Client: A phenylalanine on one of the target's strands has several of my nanobody's side chains gathered around it. The target is the epsilon subunit of F0F1 ATP synthase from an Omnitrophica bacterium.

Target: MEPFYELKVLTPKGAVYAGQVIHALVPAEDGFIGVLANHAPYVSSSSGGRFEVRERNDHLIKFRAGAGFFEVANNQATFFTQTWEPL

Starting nanobody: QVQLVESGGGVVQAGGSLRLSCAASGSIDTIYLMAWYRQAPGNVRRLVAAITNLLGYPNYEDSVRGRFTISRDNAENTVSLQMNSLKPEDTAIYYCNVITEDPDEGEIYSSWGQGTQVTVSS

The two are predicted to dock like this:
């Protein structure tokens, strides 16, 4: 069974994404990072940009994210951002 | 349903300090984030500082980093913003924001205070 983690994307207006994902491409401070399940605790600011998720069903979904910050620990990930648009 | 009570705003001279406080009450299950935003005249509301529940990581707007400190009291569900070395450009209405989840329903709520005025004069 392919490992997964919980991803939420939160804005000042509330949640705009929640799902079980096997991978996310996150626009972190020093570039894009790939986040798999069981990632070590990590936090980074973000200038925004492309944000991609691969859900448990192997579907790839692409978004444009605004600036914010990302954290992951214990298979729980949250991206806090001002804007979030499907591509 | 969460109610937010803000305090600590006022008028201060440039170089001075203020401490904002925001107490959250009501049906509080899981808090994801507590934050301060501000809105200057003619501008959109913008994030000033936030502190997360998972890692407790403070995040700051670049213009306030090193001058402002966000802190959180989990026992009282209170978030504070210590503002030092205040400048006239810090003049704004400051709003408390709390993002929470009801674990039974899974709904995520974003709640806002009424705002508190901070005015920094030369």
């Amino acid at each position: 069974m392919e490992p997964f983690y919980e991803l939420k994307v939160l804005t000042p207006k509330g949640a705009v994404y929640a799902g079980q994902v096997i991978h996310a491409l996150v626009p972190a401070e020093d570039g894009f990072i790939g986040v798999l399940a069981n990632h070590a605790p990590y936090v980074s600011s973000s200038s925004g940009g492309r944000f991609e998720v691969r859900e448990r069903n192997d579907h790839l979904i692409k978004f444009r994210a605004g600036a914010g910050f990302f954290e992951v620990a214990n298979n729980q990930a949250t991206f806090f951002t001002q804007t979030w648009e499907p591509l | 349903q969460v109610q937010l009570v803000e305090s600590g705003g006022g008028v201060v001279q440039a170089g001075g300090s203020l401490r904002l406080s925001c107490a959250a009450s009501g049906s509080i299950d899981t808090i994801y984030l507590m934050a301060w935003y501000r809105q200057a005249p003619g501008n959109v509301r913008r994030l000033v500082a936030a502190i997360t529940n998972l890692l407790g990581y403070p995040n700051y707007e670049d213009s306030v980093r090193g001058r402002f400190t966000i802190s959180r009291d989990n026992a009282e569900n209170t978030v504070s913003l210590q503002m030092n070395s205040l400048k006239p450009e810090d003049t704004a209405i400051y709003y408390c924001n709390v993002i929470t989840e009801d674990p039974d329903e899974g709904e995520i709520y974003s709640s806002w205070g009424q705002g508190t005025q901070v005015t920094v004069s030369s």

Consultant: That is target F69, numbering each chain sequentially rather than by an antibody scheme. Every structure and outcome here is a computational prediction, not an assay result. Replacements are always in the nanobody, and the parent sequence is the best design so far.

Client: What about Y32->H + Y57->T + I99->L? Y32 in CDR1 touches target K8 and L10, Y57 in CDR2 touches V43, and I99 in CDR3 touches L10.

Consultant: The modelled interaction is about unchanged, so the parent sequence stays. H32 loses target L10, T57 keeps V43, and L99 adds F80. Gains and losses may cancel.

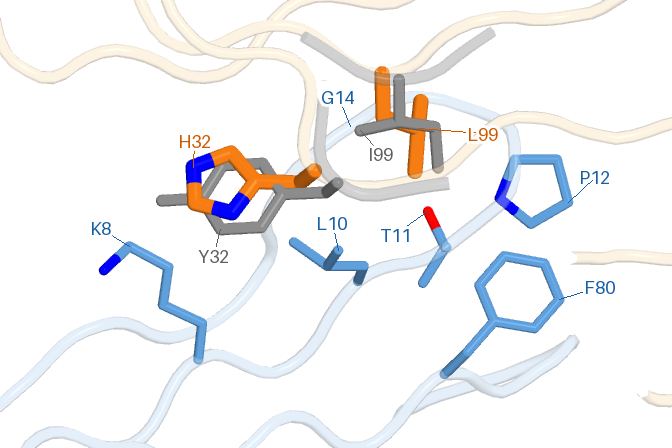
I99->L and Y32->H near target K8, L10 and F80, with old side chains gray, new ones orange and target residues blue. Throughout, dashed lines are the polar contacts of just the one model drawn; the text follows the consensus of the predictions, so the two can differ.

Client: And N59->D + N97->A + S110->T? N59 lies against target F69, N97 grazes P12, and S110 touches K13 and hydrogen-bonds to P12's backbone.

Consultant: The modelled interaction gets much weaker, with no reliable placement. Charge beside the target's aromatic ring or branching beside its loop could be responsible.

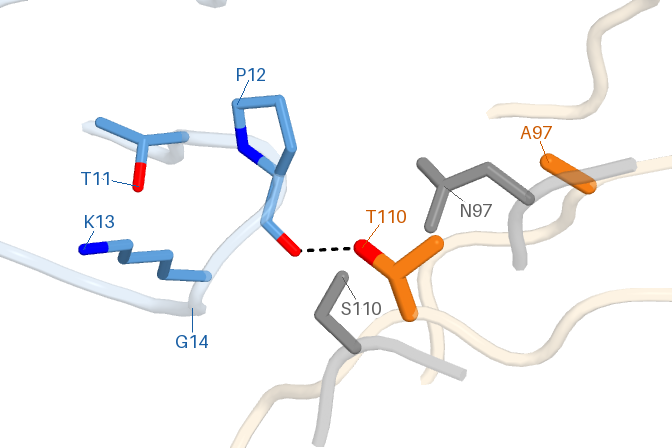
S110->T and N97->A beside target P12 and K13.

Client: T52->R + L55->Y + I99->W? T52 contacts target F69 and F80 and hydrogen-bonds to E71. L55 rests on E71, and I99 on L10.

Consultant: This mutant has a far weaker modelled interaction and no dependable pose. Each replacement adds bulk at an existing contact, so crowding is plausible.

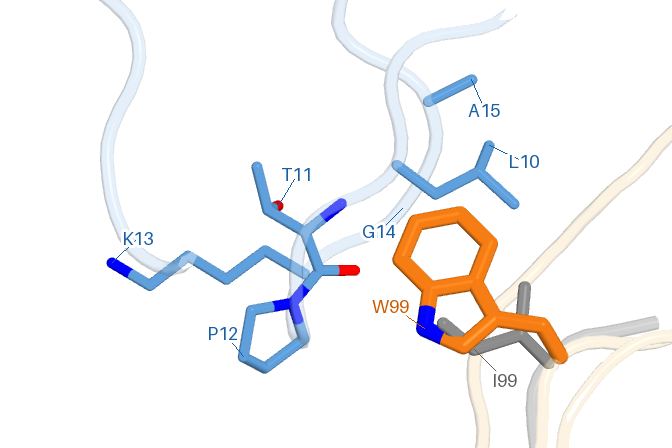
I99->W near target L10 and P12, with the mutant overlaid on the parent's pose.

Client: What of D29->S + N53->G, in CDR1 and CDR2? Neither old residue consistently touches the target.

Consultant: The modelled interaction gets stronger, and both enter the parent sequence. S29 makes no steady contact and G53 only brushes target E71. But nanobody L54 gains a backbone hydrogen bond to E71, and Y32 reaches target F80. Glycine may let CDR2 settle, though its effect isn't isolated.

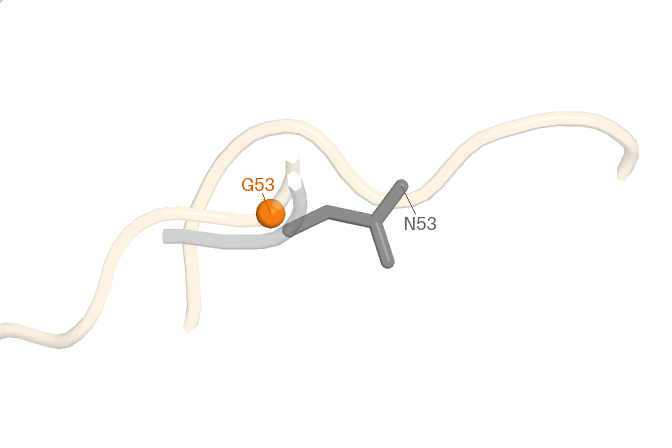
N53->G, with no target residue near enough to draw.

Client: A50->G + Y57->V? A50 sits on target F69, and Y57 on V43.

Consultant: The modelled interaction weakens. V57 keeps target V43, but G50 hardly reaches F69, which nanobody L47 now touches. Losing alanine's methyl probably loosens the fit against the ring.

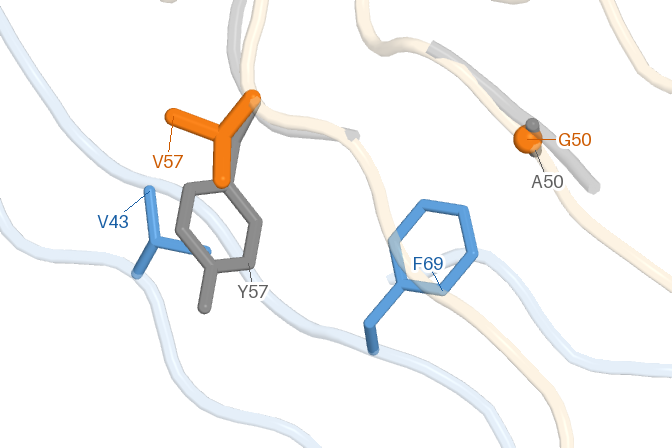
Y57->V and A50->G beside target V43 and F69.

Client: L55->P + Y57->L + N59->D + S110->R? L55 contacts target A73 and hydrogen-bonds through its backbone to E71. The others touch V43, F69 and the P12–K13 loop, respectively.

Consultant: Much weaker in the model, with no trustworthy pose. Proline lacks the backbone NH for donating a hydrogen bond, and arginine brings like charge toward target K13. Either could contribute.

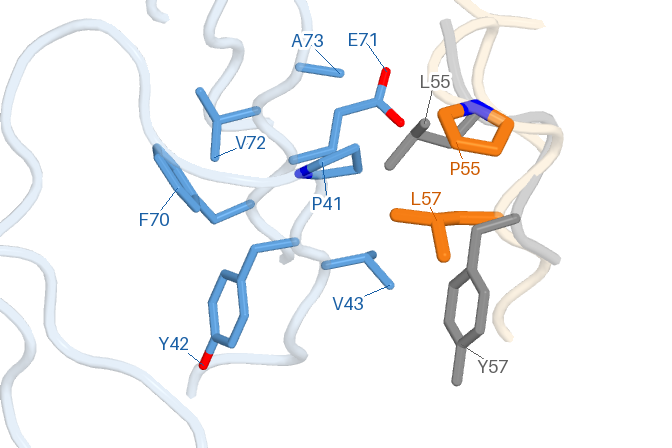
L55->P and Y57->L near target V43, E71 and A73, with the mutant overlaid on the parent's pose.

Client: Consider Y32->P + L33->Y + G53->L + N59->I. Y32 covers target K8, L10 and F80, and L33 spans F69 and F80. G53 skims E71, while N59 meets F69.

Consultant: The modelled interaction gets far weaker, and the placement is uncertain. Proline may distort CDR1, or tyrosine may overfill the space by the target's phenylalanines.

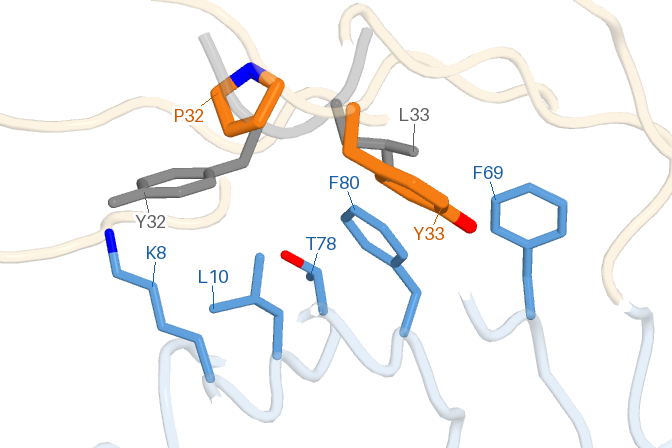
Y32->P and L33->Y near target L10, F69 and F80.

Client: T30->R + Y32->L + S110->G? T30 has no steady contact, Y32 meets target K8, L10 and F80, and S110 bonds to P12's backbone.

Consultant: A stronger modelled interaction makes this the parent sequence. G110 forms a backbone-to-backbone hydrogen bond with target K13, and nanobody N97 takes over bonding to P12. Removing the side chain may let the loop approach. L32 keeps only target L10, and R30 sits near the like-charged K8, so neither obviously explains the gain.

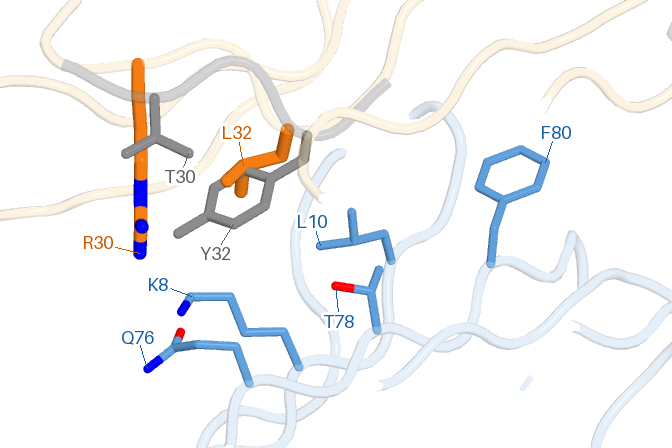
Y32->L and T30->R near target K8, L10 and F80.

Client: L33->I + L55->V + Y57->D + N59->T? L33 touches target F69 and F80, L55 touches E71 and A73, Y57 meets V43, and N59 meets F69.

Consultant: The modelled interaction weakens sharply. I33 adds target L10 and T59 keeps F69, but V55 loses A73 and D57 hardly meets V43. Shorter reach and a charge beside valine probably suit this greasy edge poorly.

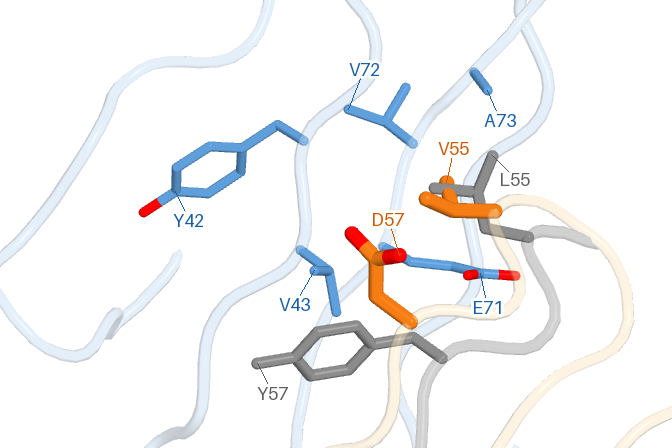
L55->V and Y57->D near target V43, E71 and A73.

Client: L32->M + G53->K + L54->M + Y109->W? L32 touches target L10. L54 contacts A73 and Q76 and bonds through its backbone to E71. G53 grazes E71, and Y109 grazes K13 and G14.

Consultant: Here the modelled interaction gets weaker. M32 adds target K8, W109 stays marginal, and K53 finds no steady partner. Nanobody positions 54 and 55 both lose target A73 and their backbone bonds to E71, which likely outweighs new framework contacts with target F80 and Q82.

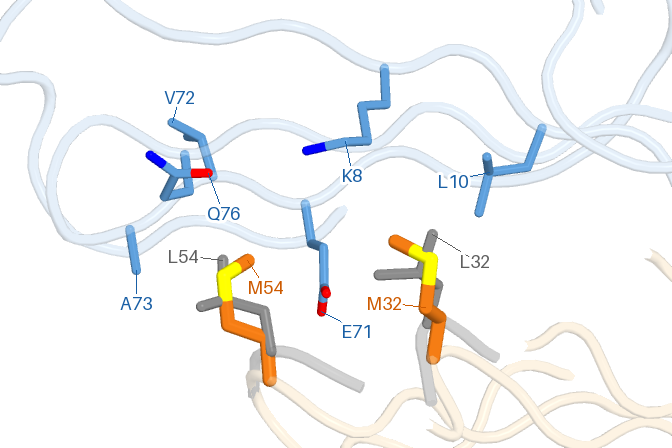
L54->M and L32->M near target K8, L10, E71 and A73.

Client: L54->K + I99->L + G110->D? L54 holds target E71, A73 and Q76, I99 touches L10 and F80, and G110 bonds to K13's backbone.

Consultant: No convincing pose emerges from a much weaker modelled interaction. L99 is tolerated in an earlier mutant, so I suspect the new charges or the loss of glycine, despite target E71 and K13 offering opposite charges.

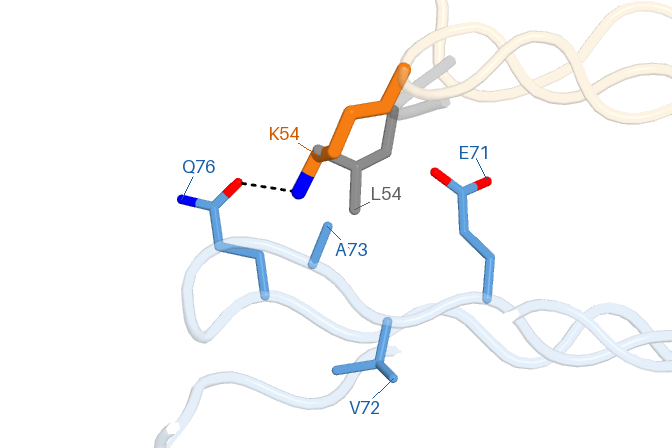
L54->K near target E71, A73 and Q76.

Client: L32->Y + Y57->A + E105->T + Y109->E? L32 touches target L10 and Y57 touches V43. E105 has no steady contact, and Y109 skims K13 and G14.

Consultant: The modelled interaction strengthens, and the parent sequence takes all four. Y32 regains target K8, nanobody I108 regains L10, and A57 still reaches V43. T105 stays clear and E109 remains marginal. Better coverage of target K8 and L10 may help, but no replacement can claim the credit alone.

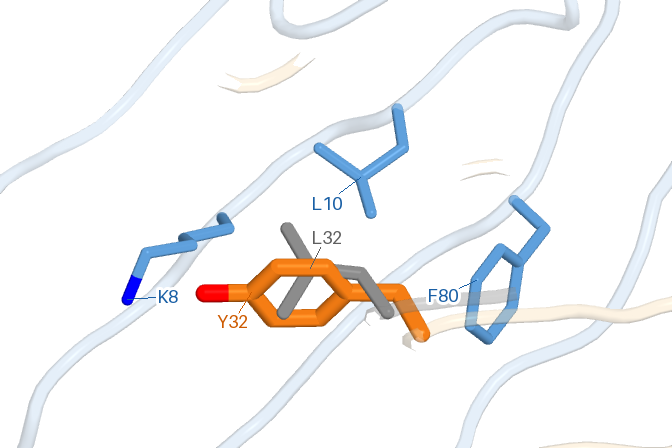
L32->Y beside target K8, L10 and F80.

Client: Y32->W + I99->Y? Both old residues rest on target L10, and Y32 also on K8.

Consultant: It gets much weaker, as modelled. W32 loses target L10. Y99 hydrogen-bonds to the backbone of target T11 and G14, but nanobody N97 loses P12. The larger rings seem to displace existing contacts.

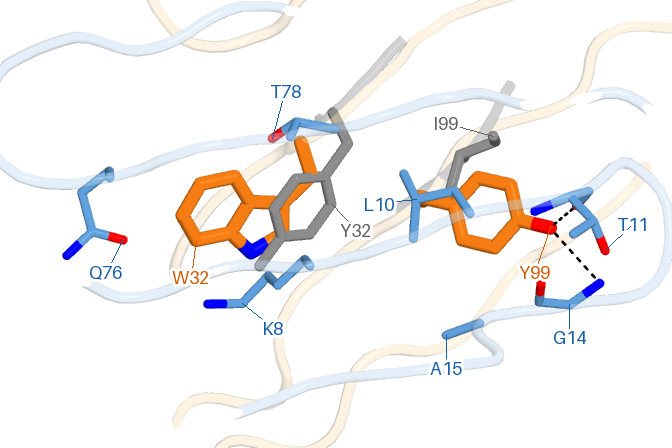
I99->Y and Y32->W near target K8, L10, T11 and G14.

Client: A50->F + T52->N + N59->W? All three touch target F69, and T52 also meets F80 and bonds to E71.

Consultant: The modelled interaction is far weaker. F50 reaches both target phenylalanines, but W59 only grazes F69 and N52 keeps just the E71 bond. Nanobody L33 loses F69, and L54 loses its E71 bond. Added bulk probably pushes neighbors away.

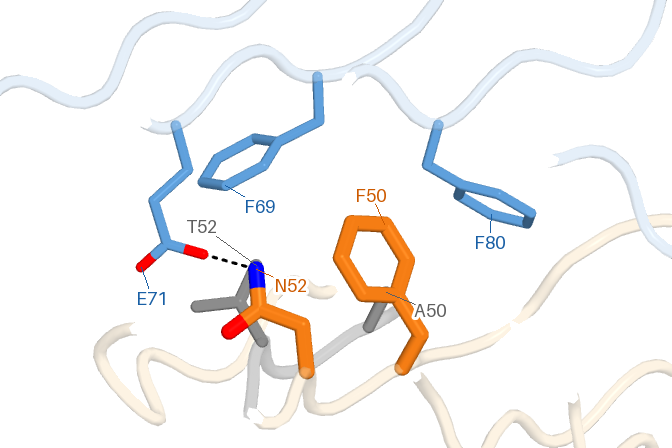
T52->N and A50->F near target F69, E71 and F80.

Client: I108->L + G110->L + S111->K? I108 covers target K8, L10 and A15, G110 bonds to K13's backbone, and S111 brushes P12.

Consultant: That greatly weakens the modelled interaction. L108 loses target K8, and K111 makes no steady contact. L110 lies against the target loop, but the K13 bond and nanobody N97's bond to P12 disappear. Leucine may act as a spacer.

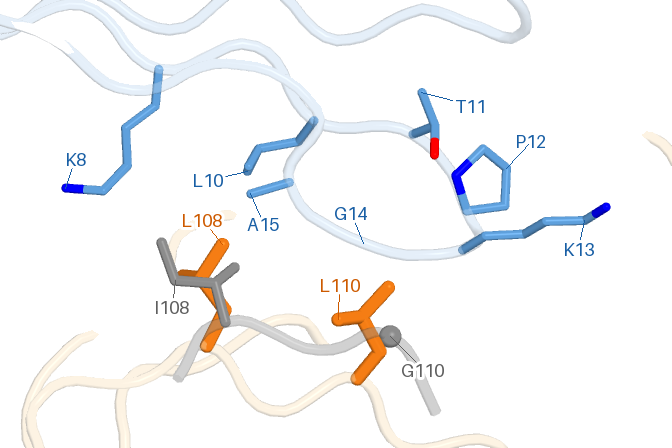
I108->L and G110->L near target K8, L10, P12 and K13.

Client: A57->G + N59->D + G110->K? The old residues meet target V43, F69 and K13's backbone, respectively.

Consultant: The modelled interaction becomes far weaker, without a credible pose. A lost methyl, a charge by target F69 and lysine near target K13 are all possible causes.

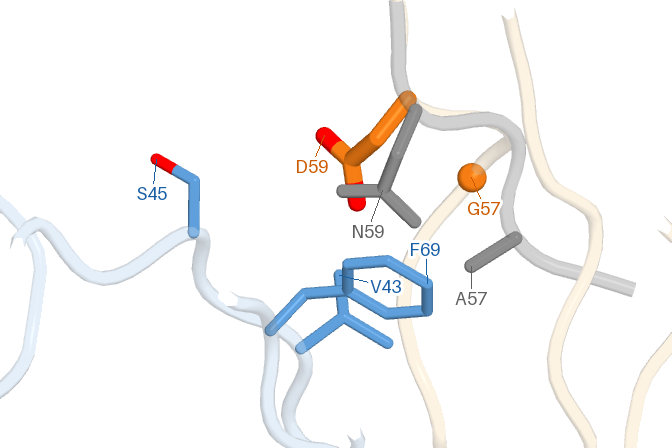
N59->D and A57->G near target V43 and F69, with the mutant overlaid on the parent's pose.

Client: L54->F + G110->V? L54 touches target A73 and bonds to E71, while G110 bonds to K13.

Consultant: The result is a much weaker modelled interaction. F54 keeps the E71 bond and reaches target N74. V110 touches P12, but the K13 bond goes, as does nanobody N97's hold on P12. Again, a side chain here seems to obstruct the backbone's approach.

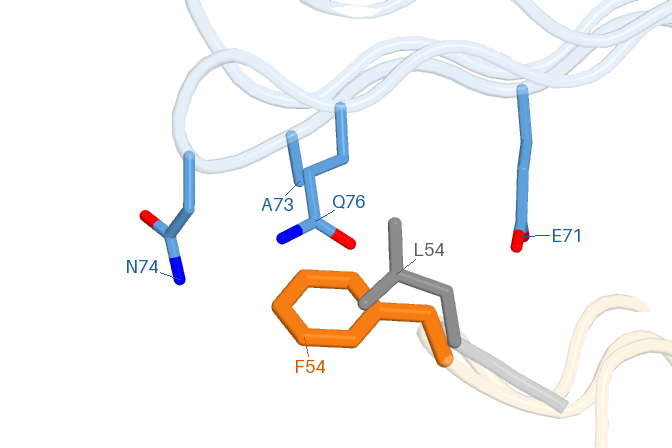
L54->F near target E71, A73 and N74.

Client: Which design is best overall?

Consultant: The one carrying D29->S + T30->R + N53->G + Y57->A + E105->T + Y109->E + S110->G. Its modelled interaction is far stronger than the starting one, and its interface is confidently predicted.

Final nanobody: QVQLVESGGGVVQAGGSLRLSCAASGSISRIYLMAWYRQAPGNVRRLVAAITGLLGAPNYEDSVRGRFTISRDNAENTVSLQMNSLKPEDTAIYYCNVITEDPDTGEIEGSWGQGTQVTVSS

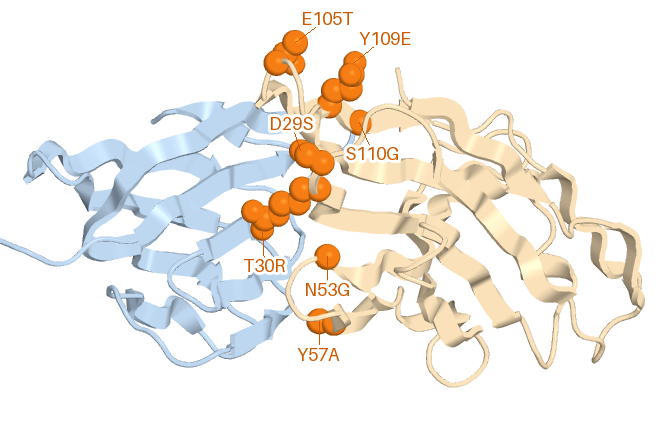
The final complex, with the target pale blue, the nanobody pale orange and side chains differing from the start as orange spheres.

Client: So what does this target want?

Consultant: The predictions favor compact, uncharged side chains around target F69 and F80, supplied by nanobody L33, A50, T52 and N59. Target E71 takes hydrogen bonds from nanobody T52 and the backbones of L54 and L55, whose side chains cover target A73. Glycine at nanobody 53 may ease that fit, and alanine at 57 suffices for target V43.

Target K8 and L10 suit nanobody Y32 and I108, with a medium aliphatic residue at 99. The target's P12–K13 loop favors backbone hydrogen bonds, from N97 and a glycine at 110.

The predictions argue against large rings at nanobody 50 or 99, charge at 57 or 59, and anything larger than serine at 110. Every mutant altering N59 also has a much weaker modelled interaction. Since replacements always come in groups, each of these preferences is an inference.